Reshaping a minibinder for prefoldin subunit 2

The target is prefoldin subunit 2 from Nephilidae: MSEPTAQGKKFFQHSRQEIMKKFEKLRQSQRRLYADLANLEIQLQEHREVIRTLKSCNPSQKCFHSLSDILMGRNVQDMFPILLKEKDTLEKRLENLRKRIDEKSREVQDFQSTYNIRVISEQQT

The starting design is a 64-residue minibinder: MTNKEQIEIAKELMKLNREAFLAGMEKAGPGNIEARKRLKKDHSKINKALIDLIFELEKPEFVD

Modelled complex:
Amino acid sequence: MSEPTAQGKKFFQHSRQEIMKKFEKLRQSQRRLYADLANLEIQLQEHREVIRTLKSCNPSQKCFHSLSDILMGRNVQDMFPILLKEKDTLEKRLENLRKRIDEKSREVQDFQSTYNIRVISEQQT
Amino acid sequence: MTNKEQIEIAKELMKLNREAFLAGMEKAGPGNIEARKRLKKDHSKINKALIDLIFELEKPEFVD
């Protein structure tokens, strides 16, 4: 690793700033994926609970469904196939998202190893 | 309190937020559209704030 000159000091600081900026973009992408995962897991759990609850309801009873920001008024019997299809879609999306998170985590770890970066979890002396 | 300890507390709060959301959704039931909508909004807001806090506490630096 070459030692910077006076102009190299400005170049060196810029280069480290560029590397850190790329790492922060990588971390932001990771942050987004974790937020997406949490939302998907909650939606999936909600579908499971609603499906369980509706199994004990009168099949002709009217219900309103606001999952996925769509308000639907349907009887219980008509809602089962809709909810089951939505649950299956959510499960597939969750599987794909977990794969993307694993890939992103490896990318972050590789970047950290390459450029000797750590995240501050404890105060540094 | 260290950043590591603060991060662990934030993670515990995320767990508690999830548990409160699930309990609230069960209590509200499928017919209470407004309560369920509010519970989702509140959970998402708190969850986002805690994720943002964790990432701020995990600030990166070069190892010298």

The site runs along a long target helix, from R16 to around E46, and takes in a strand near I117. The binder lays two helices against the target helix and pairs its tail with the strand. Every structure and every effect on binding here is a computed estimate, and none has been measured. Each candidate makes one swap in the current lead, the best design so far, and is compared with it.

1. Binder N47, in the second helix, only grazes target A38. How does predicted affinity change with N47D? Prediction: it holds steady. Aspartate grazes A38 in the same way. The two side chains are similar in size, and the added charge probably matters little with so little contact. The starting design remains the lead.

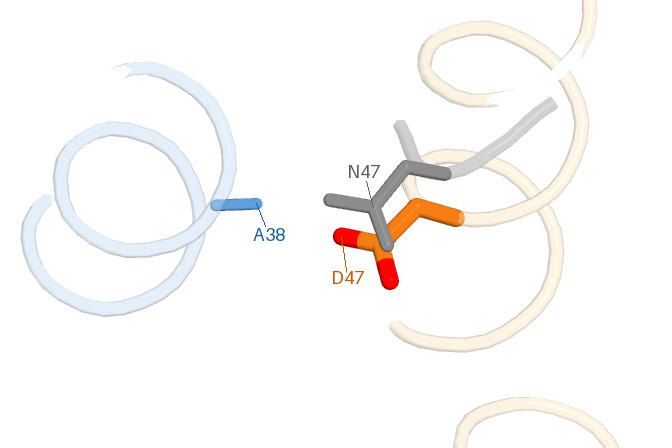
N47D beside target A38, with the old side chain in gray, the new one in orange and target residues in blue. These views use one predicted model apiece and draw its polar contacts as dashes; only those that persist from model to model count as bonds in the text.

2. Binder I33, in the second helix, rests against target F64 and S66. Would I33H be expected to bind weaker or stronger than the current lead? Prediction: probably neither; they are roughly equal. Histidine keeps S66 and lets go of F64, which suggests that the hydrophobic contact with F64 is worth little. I33 stays.

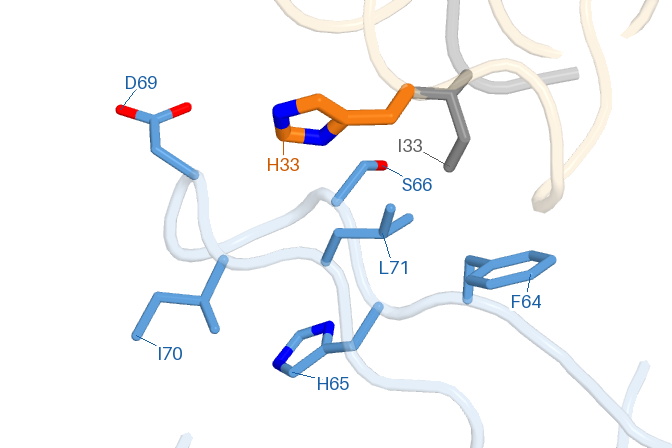
I33H near target F64, H65 and S66.

3. In the tail strand, binder F62 nestles among target R16, I19, M20 and I117. Does F62Q reduce predicted affinity? Prediction: yes, it does. The model cannot place this variant with confidence, so its contacts are unknown. A polar amide is plausibly a poor replacement for a ring in such greasy surroundings. The swap is dropped.

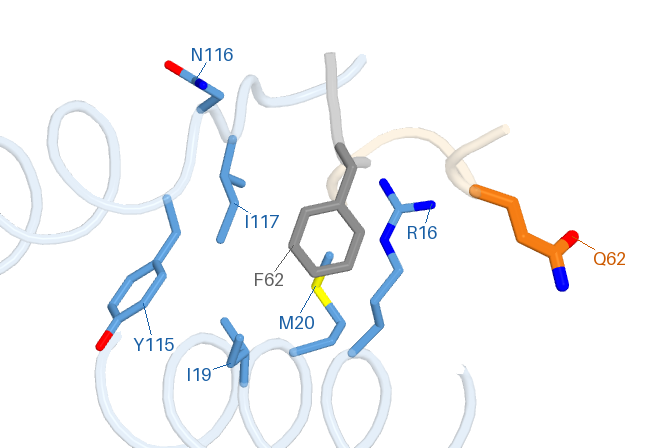
F62Q laid onto the earlier design's pose, with target R16, I19, M20 and I117.

4. Binder I33 still lies against target F64 and S66. What does I33Q do to predicted affinity? Prediction: it stays about level. Glutamine finds no lasting partner, and binder I51 loses touch with target R31. With histidine also tolerated, position 33 looks peripheral. The lead is unchanged.

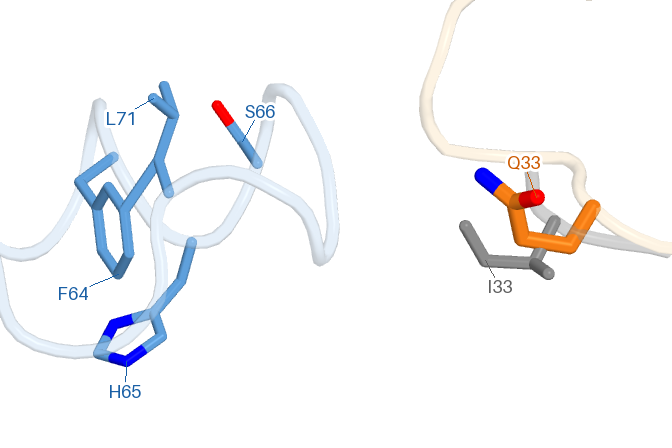
I33Q near target F64, H65 and S66.

5. Binder R18, in the first helix, leans on target I42. Would R18K be expected to weaken or strengthen binding? Prediction: strengthen it, most likely. Lysine only brushes target E41, while far away binder K59 gains contact with target I120. The slimmer side chain may bring its positive charge more comfortably toward E41, though these contacts hardly explain the gain. R18K becomes the current lead.

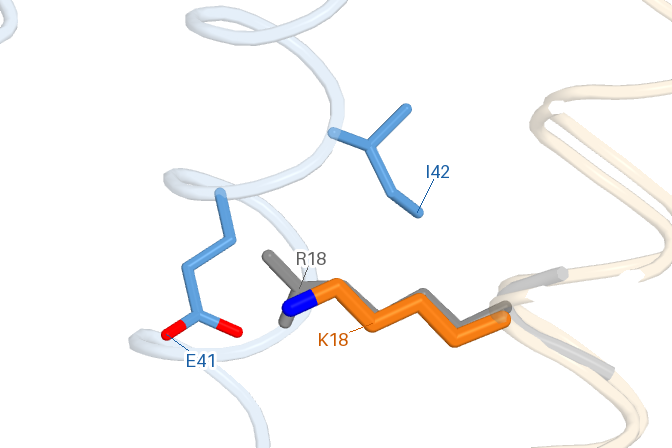
R18K with target E41 and I42.

6. Binder F62 fills the patch formed by target R16, I19, M20 and I117. Does F62R lower predicted affinity? Prediction: yes, it lowers it. Arginine makes no consistent contact, and the tail loosens. Binder E58 and K59 leave target V119 and I120, and binder V63 loses its backbone hydrogen bond to target N116, touching R16 instead. A positive charge probably suits neither the hydrophobic patch nor neighboring R16. F62 stays.

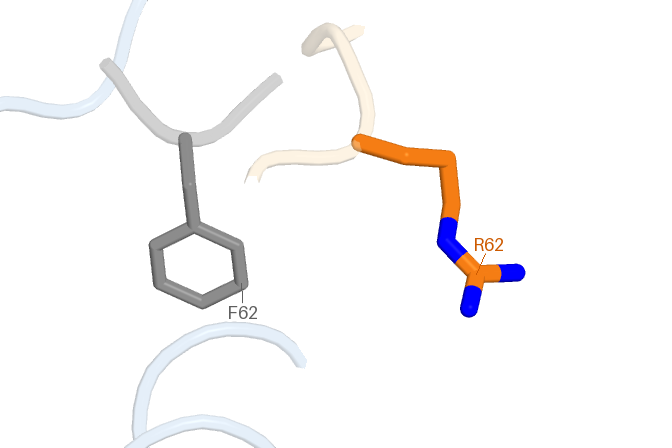
F62R, with the old binder laid onto the new pose and no target residue near enough to draw.

7. Binder K40, in the second helix, lies against target I42 and E46 and forms a salt bridge with the latter. How does predicted affinity respond to K40L? Prediction: it falls. Leucine keeps I42 but cannot pair with E46. Binder R36 also loses its salt bridge to target E49, and binder I51 and F55 lose target Y34 and Q30, respectively. Lysine's charge seems to help seat the whole helix, and it is retained.

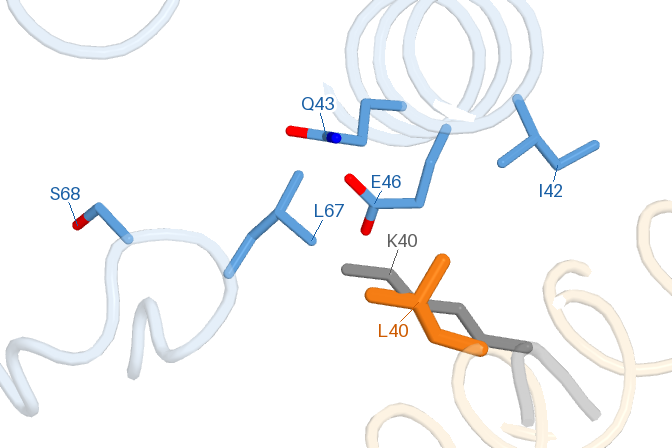
K40L with target I42, Q43 and E46.

8. The ring of binder F62 reaches target R16, I19, M20 and I117. Should F62V bind weaker or stronger than the current lead? Prediction: weaker, most likely. Valine touches R16 and M20, with a backbone hydrogen bond to R16, but misses I19 and I117. Taken with glutamine and arginine, this suggests that the patch needs a side chain that is both hydrophobic and large. The lead keeps F62.

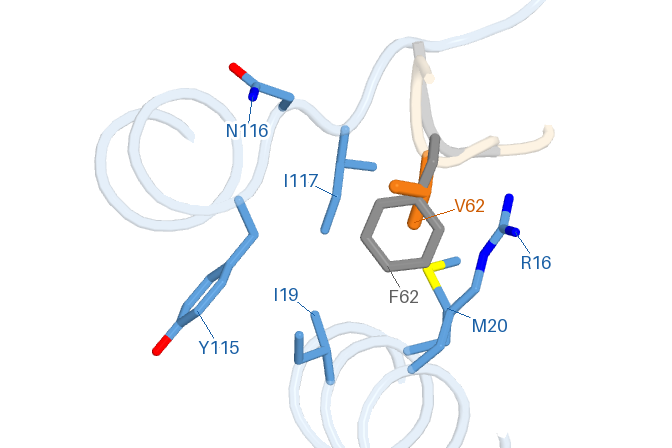
F62V among target R16, I19, M20 and I117.

9. Binder H43, in the second helix, sits against target I42. Does H43Y reduce predicted affinity? Prediction: yes, it reduces it. Tyrosine still meets I42, and binder E58 gains a hydrogen bond to target S121. However, binder R36, I51 and F55 lose the same contacts as with K40L. The larger ring may nudge the helix out of position. H43 stays.

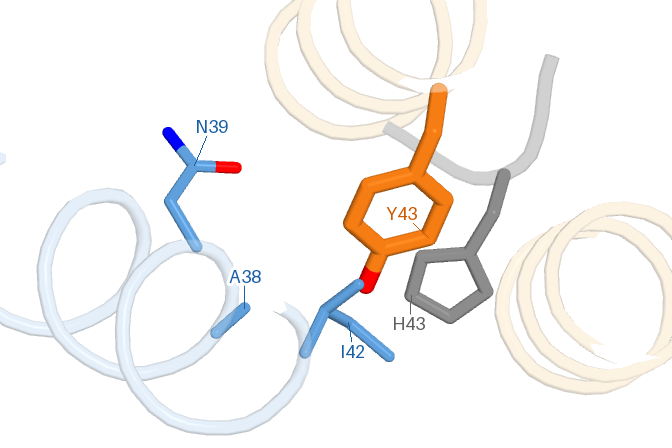
H43Y with target A38, N39 and I42.

10. Late in the second helix, binder F55 spreads across target R27, Q30, R31 and Y34, with a backbone hydrogen bond to R27. Which way does F55H move predicted affinity? Prediction: down. Histidine keeps both arginines and hydrogen bonds to target E24, but gives up Q30, Y34 and the backbone bond. Binder I51 also loses target Y34, and binder K59 its side-chain packing with target I120. A new polar bond apparently cannot replace broad nonpolar coverage. The swap is dropped.

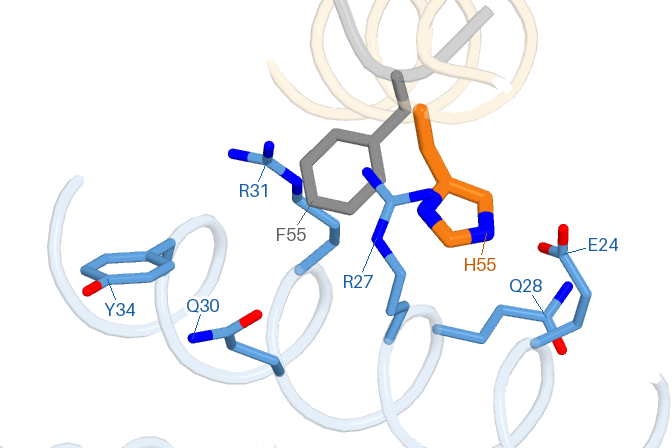
F55H with target E24, R27, Q30, R31 and Y34.

11. Binder F21, in the first helix, touches target I42. Would F21Y be expected to bind weaker or stronger? Prediction: weaker, most likely. Tyrosine keeps I42 and adds a hydrogen bond to target E46. Meanwhile, binder K40 no longer nestles against E46, and binder R36 loses its salt bridge to target E49. The longer side chain may crowd these charged partners. The lead is unchanged.

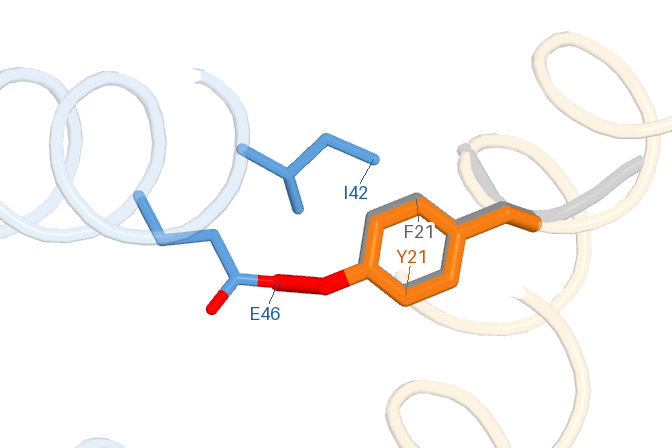
F21Y with target I42 and E46, the old binder laid onto the new pose.

12. Binder S44, in the second helix, makes only glancing contact with target N39. Does S44F cost predicted affinity? Prediction: yes, it does. Phenylalanine covers target N39 and I42, but binder I51 comes away from target A35. The ring may act as a wedge, adding contact locally while lifting the helix farther along. S44 stays.

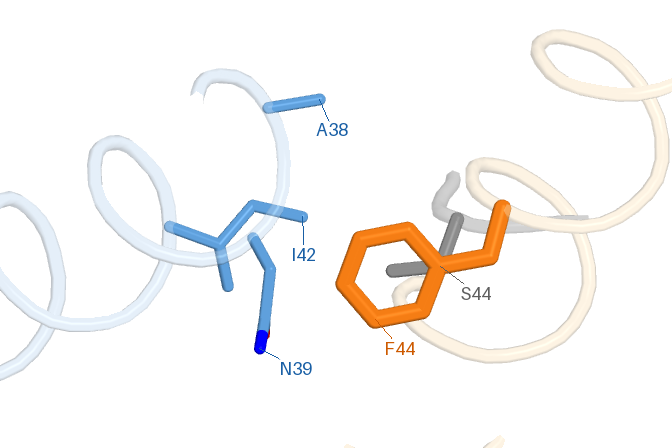
S44F with target A38, N39 and I42.

13. Binder E26, in the first helix, just reaches target E49. How does predicted affinity change with E26K? Prediction: it rises. Lysine settles against E49, as does binder M25. Binder E56 gains a salt bridge to target R31, while binder R36 loses its bridge to E49. The likely benefit is replacing a negative charge with a positive one beside an acidic residue, although K26 forms no salt bridge itself. E26K joins R18K in the current lead.

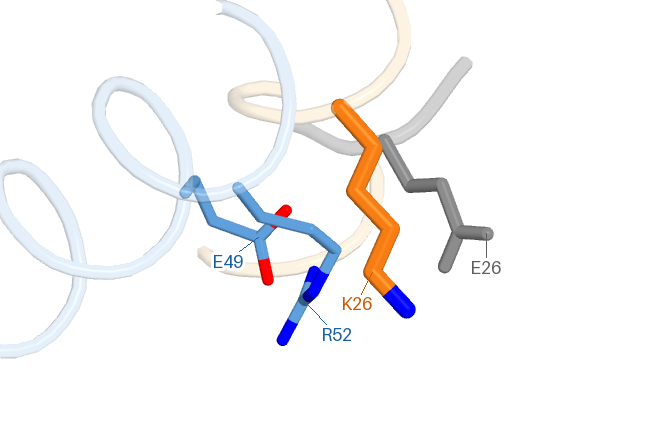
E26K with target E49 and R52.

14. Binder F21 still rests its ring on target I42. Should F21A bind weaker or stronger than the current lead? Prediction: stronger, most likely. Alanine scarcely reaches I42, but binder L22 now meets target I42 and Q45, and binder R36 regains its bridge to target E49. In exchange, binder M25 leaves E49, and binder D52 and E56 lose some contact with target R31. Since tyrosine fares worse and alanine better, bulk here probably keeps the neighbors from settling in. F21A is carried forward.

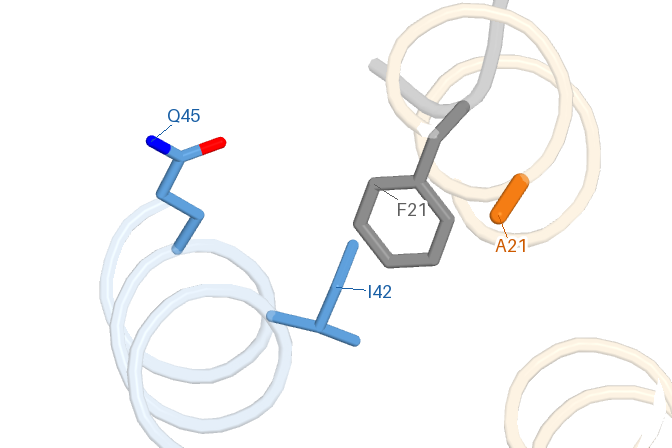
F21A with target I42 and Q45.

15. Binder M25, in the first helix, lies against target E46. Does M25F reduce predicted affinity? Prediction: no, it leaves it about as it is. The ring spans target I42, E46 and E49, and binder A21, P30 and R36 pick up contacts. However, binder L22 and K40 lose I42, and R36 loses its bridge to E49. Gains and losses appear to cancel, so M25 stays.

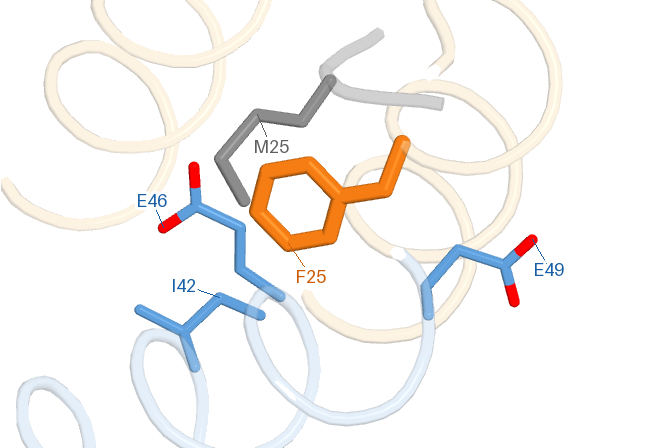
M25F with target I42, E46 and E49.

16. Binder P30, in the loop between the helices, touches target V50, T53 and L67. What happens to predicted affinity with P30I? Prediction: it holds steady. Isoleucine keeps T53 and trades the other two for target L54. One set of nonpolar contacts seems as good as the other, and the lead keeps proline.

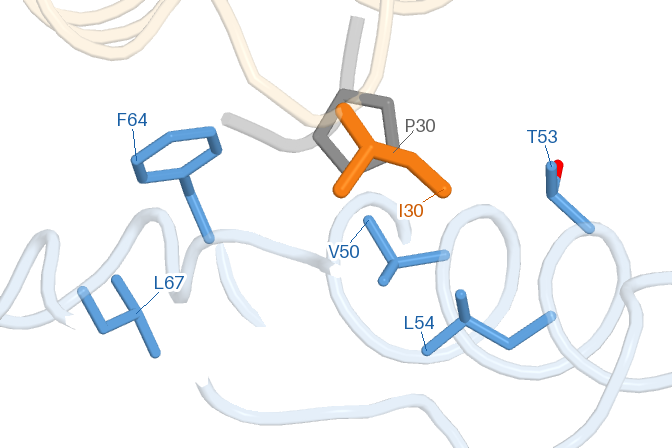
P30I with target V50, T53, L54 and L67.

17. At the tip of the tail, binder D64 forms a salt bridge with target R16. Would D64Y be expected to bind weaker or stronger? Prediction: probably neither. Tyrosine only skims R16. A salt bridge at a chain end, where it is likely mobile and exposed to water, may contribute little. D64 stays.

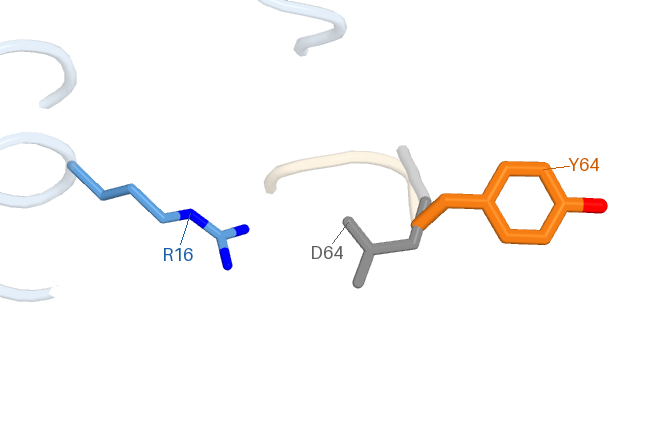
D64Y beside target R16.

18. Binder K40 lies along target I42 and pairs its charge with target E46. Does K40E reduce predicted affinity? Prediction: yes, and sharply. Glutamate hydrogen bonds to target Q43 but puts a negative charge close to E46. Binder M25 gains target I42, while binder P30 loses target V50 and binder R36 its bridge to target E49. Leucine only removes the attraction to E46, whereas glutamate probably turns it into repulsion. K40 stays.

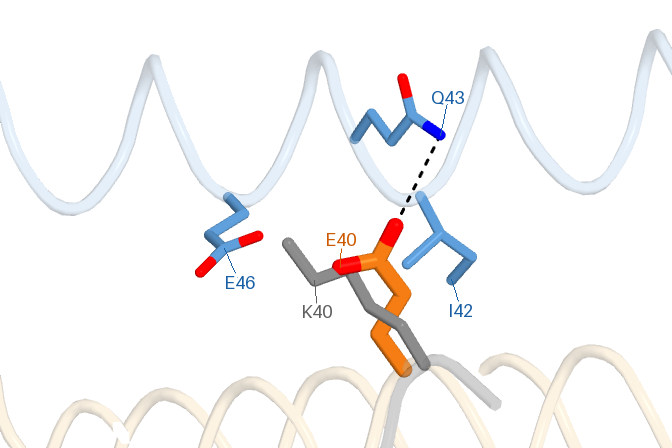
K40E with target I42, Q43 and E46.

19. Binder G31, in the loop between the helices, is in faint contact with target L67. How does G31Q affect predicted affinity? Prediction: it stays about the same. Glutamine reaches target F64, a contact that also seems to count for little at binder position 33. The lead is unchanged.

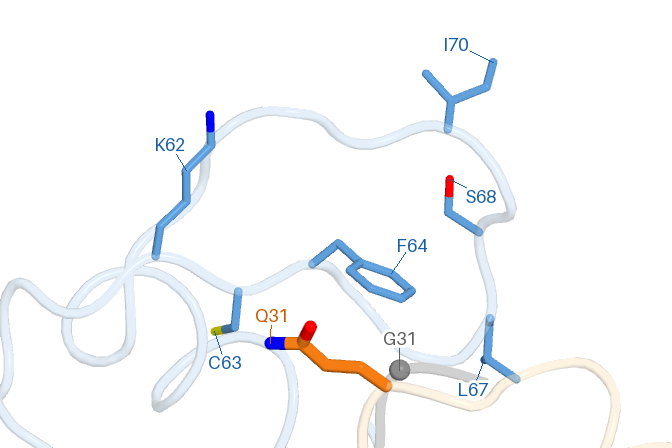
G31Q with target F64 and L67.

The best design carries R18K, F21A and E26K. It is predicted to bind far better than the start, and its interface is modelled with confidence.

Its sequence is: MTNKEQIEIAKELMKLNKEAALAGMKKAGPGNIEARKRLKKDHSKINKALIDLIFELEKPEFVD

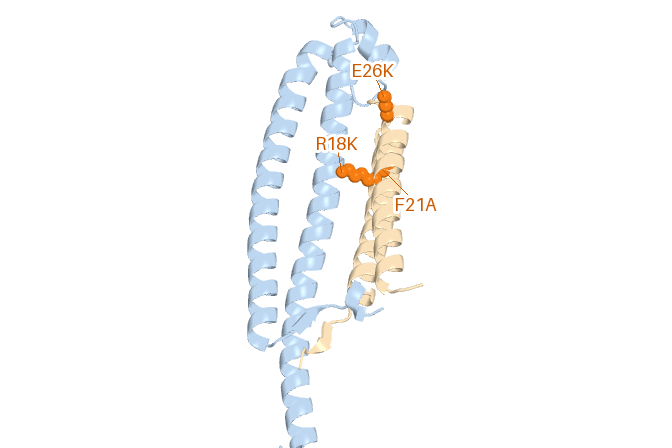
The final complex, with the target in pale blue, the binder in pale orange and the side chains that differ from the start as orange spheres.

For this target, the predictions favor two aromatic anchors. Binder F62 fills the hydrophobic patch at target I19, M20 and I117, beside the backbone pairing of the tail. Binder F55 covers target R27, Q30, R31 and Y34. Every smaller, more polar or charged replacement tried at these positions lowers predicted affinity.

Facing the target's acidic stretch, the predictions favor positive charge. In the final model, binder K18 pairs with target E41, K40 with E46, and R36 with E46 and E49, while K26 lies against E49. A negative charge at binder position 40 is the clearest thing to avoid.

Around target I42, they favor restraint: alanine at binder position 21, histidine at 43 and serine at 44. Larger rings at these positions fare worse, even when they add contacts. Binder positions 25, 30, 31, 33, 47 and 64 tolerate the swaps tried, with no predicted gain.